# Substitutions in a nanobody designed against large ribosomal subunit protein uL14

Target, uL14: MIGLKAKIPRSLGTASRIHCADNTGAKVVEIISVKKYRGVKNRHPRAGIGDMIIASVKKGTPEMRKQIVTGVVIRQKKEFRRPDGIRVSFEDNAVVLIDETGIPKGSEIKGPVARELANRFPKITSTATIVV

Starting nanobody (numbered sequentially along the chain): QVKLEESGGGLVQAGGSLRLSCAASERIFSDAVMAWFRQAPGAEREFVAVIVWGSGRAYYADSVKGRFTISRDNAKVTVYLQMNNLKREDTAVYFCAVYDYVRDGGRLVVKPYWGQGTQVTVSS

Co-folded model of the target and the binder:
Amino acid sequence: MIGLKAKIPRSLGTASRIHCADNTGAKVVEIISVKKYRGVKNRHPRAGIGDMIIASVKKGTPEMRKQIVTGVVIRQKKEFRRPDGIRVSFEDNAVVLIDETGIPKGSEIKGPVARELANRFPKITSTATIVV
Amino acid sequence: QVKLEESGGGLVQAGGSLRLSCAASERIFSDAVMAWFRQAPGAEREFVAVIVWGSGRAYYADSVKGRFTISRDNAKVTVYLQMNNLKREDTAVYFCAVYDYVRDGGRLVVKPYWGQGTQVTVSS
Repeated sequence: MIGLKAKIPRSLGTASRIHCADNTGAKVVEIISVKKYRGVKNRHPRAGIGDMIIASVKKGTPEMRKQIVTGVVIRQKKEFRRPDGIRVSFEDNAVVLIDETGIPKGSEIKGPVARELANRFPKITSTATIVV
Repeated sequence: QVKLEESGGGLVQAGGSLRLSCAASERIFSDAVMAWFRQAPGAEREFVAVIVWGSGRAYYADSVKGRFTISRDNAKVTVYLQMNNLKREDTAVYFCAVYDYVRDGGRLVVKPYWGQGTQVTVSS
């Protein structure tokens, strides 16, 4: 419970394709809508770490490709700055699929999860092998 | 909670057209996604088309691209599916859904709410 929150630039827009890091059978999703808090203007919403998205599955099992899914961005390539002055960048942009209560649909998450998810999505961080 | 009511299904000959409607019981927020799904006998439910409520941007399943058009009327709080050049493979129960934030106390979740469905039958 210590410290200020990171400043996270949001670079992932509608139609961006993002890797799915879980074992649900989805491999690549395409962003349909970025779910934001009530904002003043939201003409071209963009997603970053910790944002929820509604997406279509573009690569994956045939069953997953027939679905519209909800996910949370767990990694982003776009550099962000933590309150301690450390700059963080991930090697990829990645999402984890969630159910209606924010619980991961899969049982495994491949690769690191940004620690900025811990407050809003504790079930994702508890499922992750590595939280950075 | 929002309720969805589909209408406009029926029997149609192959090559024909139908227009489905889905009326929502309450306001739809601009970032909500409304969708049509379908379920043929013995099959899993599959998405057909989606529309972002505020922008009107639409996405389609490959199997219906170029034949179906999703649209919405903000004043009537209604989404439509115009289905042209219908094929026997389009026979299914068509469901309307909305993906939006649902408030549950101090928690926000996103889940689909479903309508009851409307039958579309395409005969040869």

All structures and outcomes described here are computational predictions for the binding interface, not measurements.

(1) In this model, A32G, R57K and D104R together appear to leave the binder far worse at binding the target. In the starting design, A32 grazes target K35, R57 rests against target T14, and D104 has no stable partner. The mutant cannot be placed reliably on the target, which these few contacts do not explain. The starting design remains the current lead.

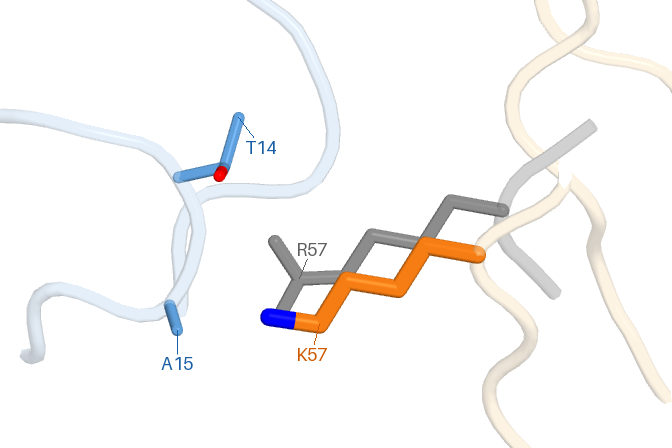
R57K near target T14 and A15, with the old side chain in gray, the new one in orange and target residues in blue. Only one of the repeated predictions is pictured each time, with dashes for its possible hydrogen bonds; the discussion ignores those that don't recur across predictions.

(2) If V109A and P112L are engineered into CDR3, the target is predicted to find the binder a far tighter partner. V109 lies against target E100 and T101, whereas the smaller A109 meets target M52 and forms a backbone-to-backbone hydrogen bond with target E100. P112 has no stable contact, but the L112 backbone also bonds to target E100. Binder Y99 and Y101 gain hydrogen bonds to the target backbone, although binder D31 loses its salt bridge with target K35. Replacing proline frees a backbone NH and may help the loop settle, but neither substitution is tested alone. Both are carried forward.

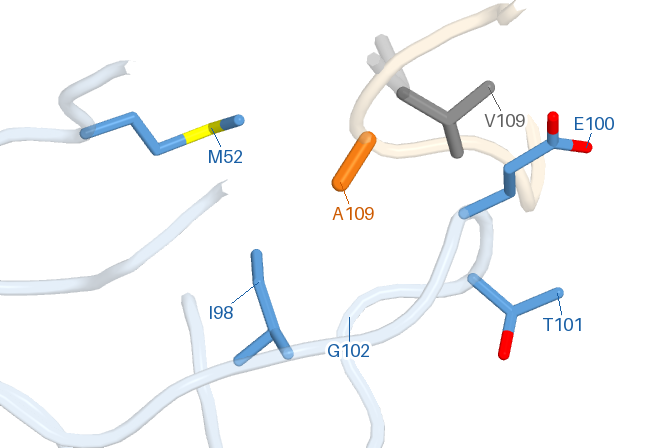
V109A near target M52, E100 and T101.

(3) It would seem that Y59L with Y99A leaves predicted affinity far lower. In the current lead, Y59 covers target I32, while Y99 contacts target I54 and I68 and hydrogen-bonds to the backbone of the latter. No dependable complex emerges, plausibly because two aromatic rings are withdrawn from a hydrophobic surface.

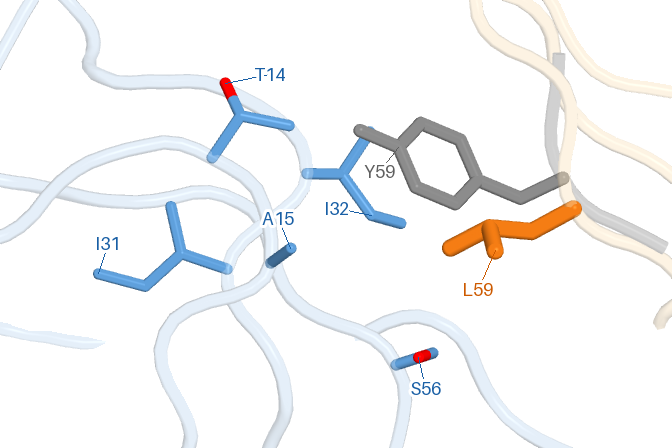
Y59L near target T14, I31 and I32.

(4) Following D31V and Y99H, the target is expected to be bound far less well than by the current lead. Binder D31 hydrogen-bonds to the backbone of target K36, which a valine side chain cannot do. Histidine is shorter than binder Y99 and may fit target I54 and I68 poorly. The mutant's position is too uncertain to confirm either explanation.

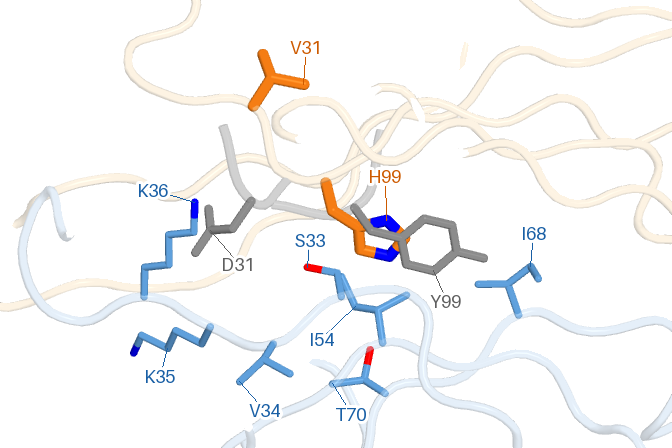
Y99H and D31V, overlaid on the earlier design's pose, near target K35, K36, I54 and I68.

(5) Following D104R and A109V, the modelled complex shows severely impaired binding. The reversion removes the alanine that sits against target M52, while binder D104 has no lasting contact to lose. No reliable arrangement is found. Since the starting design accommodates V109 and mutant 1 also carries D104R, the charge reversal may contribute, though its effect is not isolated.

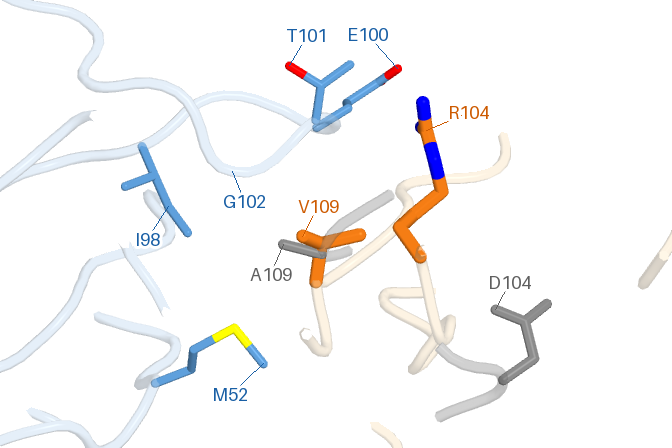
A109V and D104R, shown with target M52, E100 and T101.

(6) With S30R, R57K and D104E in place, the binder is predicted to underperform the current lead by a wide margin. R30 loses the serine's faint contact with target K36, K57 skims target T14 as arginine does, and position 104 stays unengaged. Elsewhere, binder Y101 loses its contact with target M52 and its bond to the target K35 backbone. The cost may be indirect, as the substituted sites explain little.

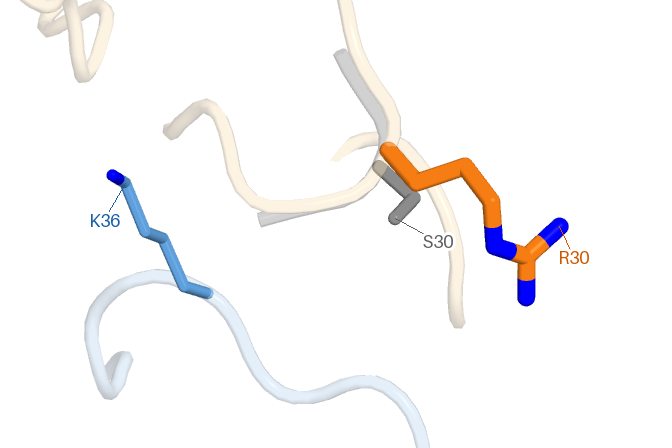
S30R near target K36.

(7) In this model, D31W, Y99V and Y101M appear to make the binder much worse at binding the target. W31 keeps its backbone bond to target S33 but loses the bond to target K36. V99 reaches target I54 but no longer I68. M101 retains most of the tyrosine's packing while losing hydrogen bonds to target S33 and I54. Nonpolar contact alone seems a poor replacement for these polar interactions.

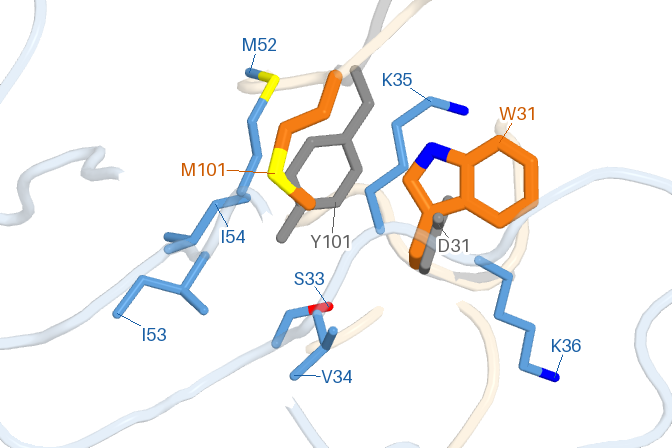
Y101M and D31W near target S33, K35, K36, M52 and I54.

(8) If Y59R and Y99W are introduced, the target is expected to find the binder a far looser partner. Arginine puts a charge where binder Y59 meets target I32. Tryptophan is aromatic but bulkier than binder Y99, and lacks the hydroxyl that probably bonds to the target I68 backbone. These remain inferences, as the mutant has no well-defined binding mode.

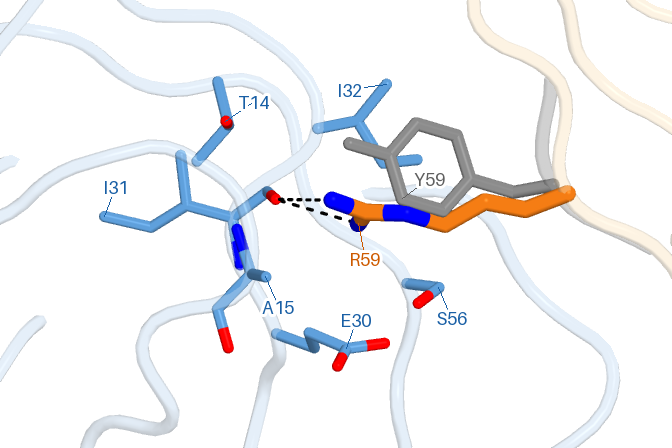
Y59R near target T14, E30 and I32.

(9) It would seem that D31N with Y99W leaves computed affinity much lower. Asparagine keeps the size of binder D31 but removes its negative charge beside target K35 and K36. The complex is again unresolved, as in mutant 8, suggesting that aromatic character alone may not suffice at binder position 99.

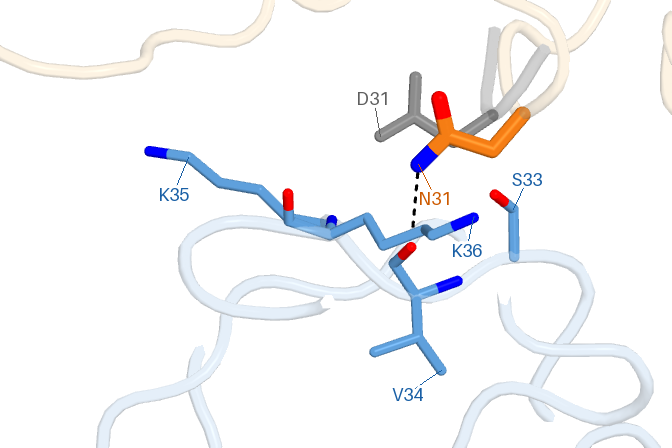
D31N near target S33, K35 and K36.

(10) Following F29D, D104E and V110I, the target is predicted to be bound better than by the current lead. Binder F29 has no stable partner, whereas D29 forms a salt bridge with target K35, and binder D31 gains another with target K36. I110 gives up the valine's contacts with target E100, keeps target T70 and adds target M52 and I54. Binder E104 remains unengaged. Charge pairing and fuller hydrophobic packing probably outweigh some lost contacts of binder Y101, although the contributions cannot be separated. All three substitutions are carried forward.

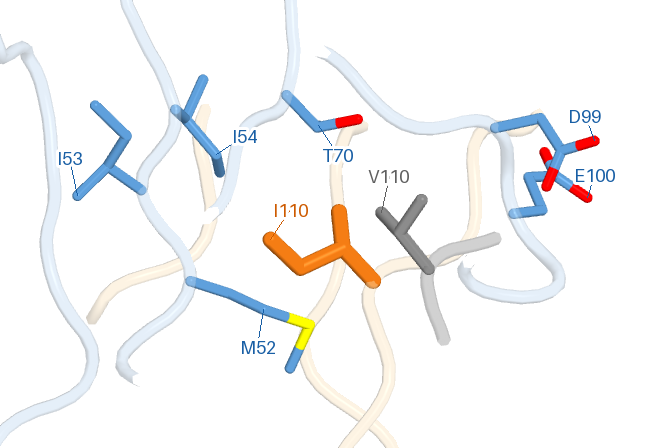
V110I near target M52, I54, T70 and E100.

(11) Following D29N, Y99I and L108E, the predicted complex shows greatly impaired binding. N29 loses the salt bridge with target K35, and I99 keeps target I54 but releases I68 and T70. Binder D31 also loses its pairing with target K36. E108 replaces a leucine lying against target K35 and M52 and forms salt bridges with target K35 and R120, apparently without making up the deficit.

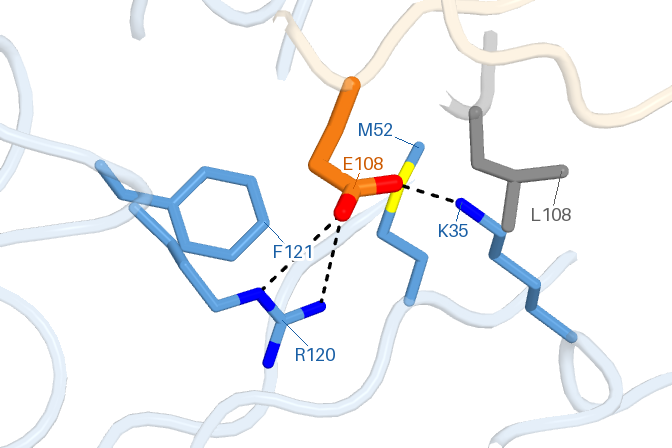
L108E, with the old binder overlaid on the new pose, near target K35, M52, R120 and F121.

(12) With D31E, Y101T and R107E in place, the modelled binder appears to fall far short of the current lead. E107 turns a like-charge encounter with target R120 into a salt bridge. However, E31 loses the aspartate's contacts with target K36, and T101 only brushes target K35, without the tyrosine's hold on target S33 and I54. Binder D29 also disengages from target K35. One new ion pair seems unable to replace this network.

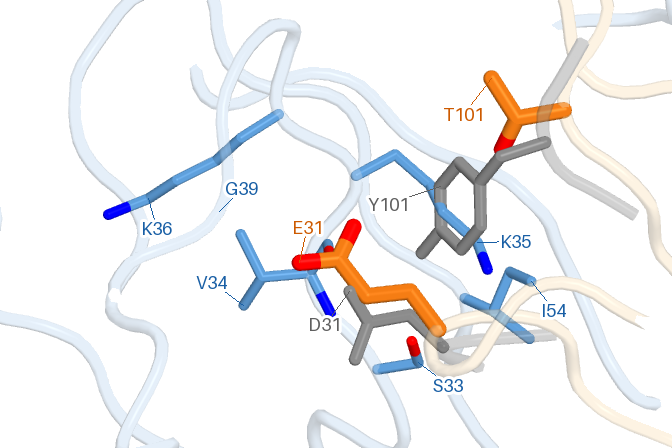
D31E and Y101T near target S33, K35, K36 and I54.

(13) In this model, V33I, R57P and Y99D appear to leave the binder worse at binding the target. I33 exchanges target I32 for I68, and P57 loses the arginine's hydrogen bond to target T14. D99 gives up target I68 and T70 but pairs with target K35. The binder shifts, and its D31 takes over from D29 at that lysine. The new salt bridges may partly offset the lost packing.

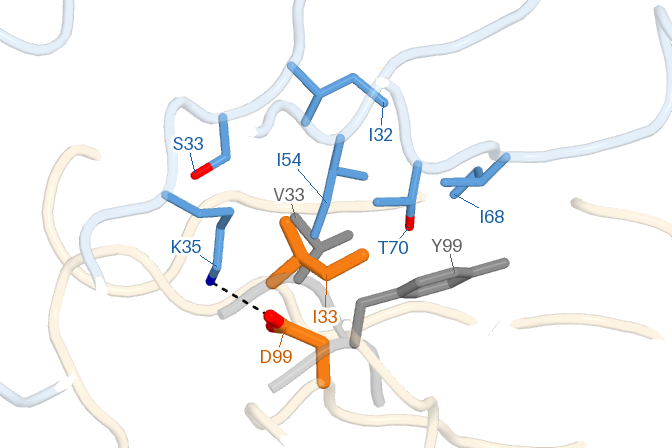
Y99D and V33I near target I32, K35, I54 and I68.

(14) If D31E and Y99Q are engineered into this binder, the target is predicted to find it a much looser partner. Glutamate preserves the charge of binder D31 but may be too long to pair with target K36, as mutant 12 also suggests. Glutamine lacks the ring that spans target I54, I68 and T70. The mutant's own contacts cannot be assigned with confidence.

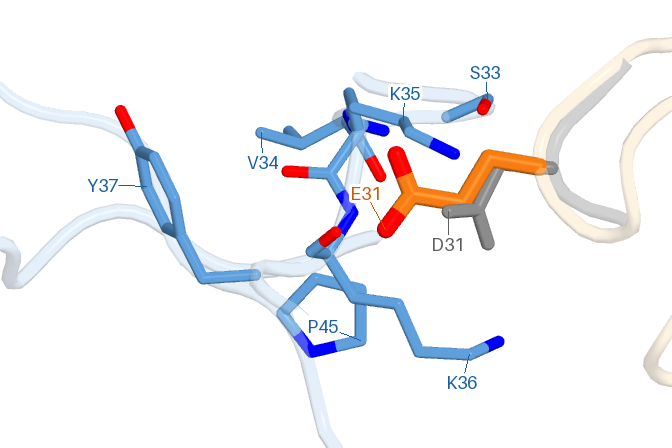
D31E, overlaid on the earlier design's pose, near target S33, K35 and K36.

(15) It would seem that V33A, Y59R and Y99E leave predicted affinity far lower. The three original side chains together cover target I32, I54 and I68. Shrinking one and charging the other two probably mismatches this nonpolar patch, and no credible placement results.

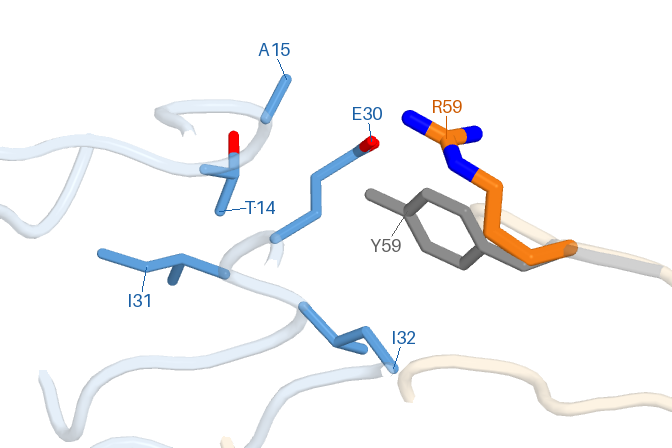
Y59R, overlaid on the earlier design's pose, near target T14, E30 and I32.

(16) Following D31A, R57I and Y59N, the target is expected to be bound much more weakly than by the current lead. A31 keeps its backbone bond to target S33 but cannot pair with target K36, and I57 loses the hydrogen bond to target T14. N59 trades packing against target I32 for hydrogen bonds to target E30 and K58, which apparently do not repay the combined losses.

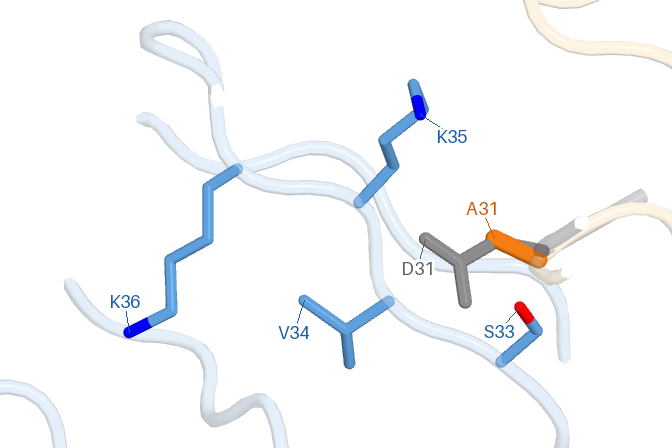
D31A near target S33, K35 and K36.

(17) Following Y99Q and L112Y, the computed complex shows strongly impaired binding. Glutamine again removes the ring that lies against target I54, I68 and T70. Binder L112 bonds to target E100 through its backbone, which tyrosine could also do in principle. Y99Q is thus the likelier cause, but no trustworthy structure is available to check this.

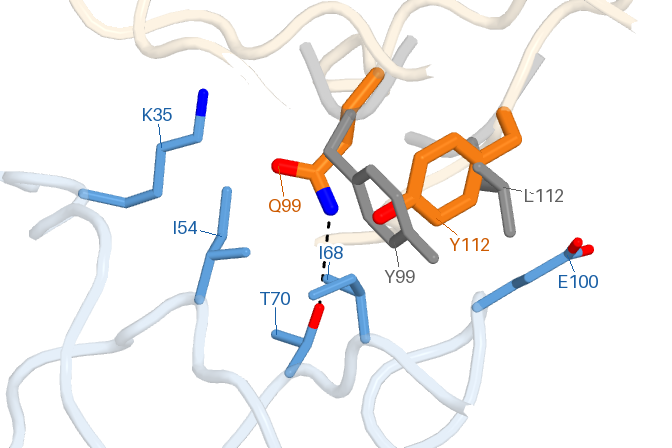
Y99Q and L112Y near target I54, I68, T70 and E100.

The best design overall is mutant 10, which carries F29D, D104E, V109A, V110I and P112L. Its interface is modelled with confidence, and it is predicted to bind far better than the starting nanobody.

Final sequence: QVKLEESGGGLVQAGGSLRLSCAASERIDSDAVMAWFRQAPGAEREFVAVIVWGSGRAYYADSVKGRFTISRDNAKVTVYLQMNNLKREDTAVYFCAVYDYVREGGRLAIKLYWGQGTQVTVSS

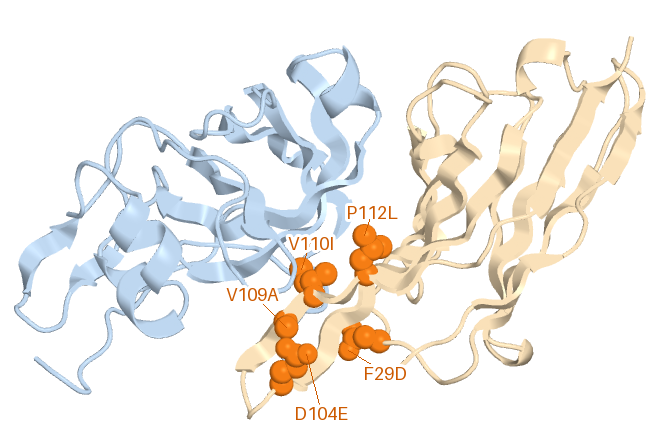
The final complex, with the target in pale blue, the binder in pale orange and side chains that differ from the start as orange spheres.

The predictions favor a binder that covers target I32, M52, I54 and I68 with nonpolar side chains, here V33, F37, F47, V50, V52, Y59, Y99 and I110. Tyrosine is preferred at binder positions 99 and 101, where it combines packing with hydrogen bonds to the target backbone. Beside this patch, aspartates at binder positions 29 and 31 complement target K35 and K36, and binder R57 supplies a hydrogen bond to target T14. In CDR3, a small residue at 109 paired with leucine in place of proline at 112 appears to suit the surface around target E100.

The predictions disfavor replacing the binder's tyrosines at 59, 99 and 101, lengthening or neutralizing its D31, and possibly placing arginine at its position 104. New salt bridges do not appear to compensate for losing the central contacts. Because every mutant combines substitutions, these preferences are inferred from recurring patterns rather than established one residue at a time.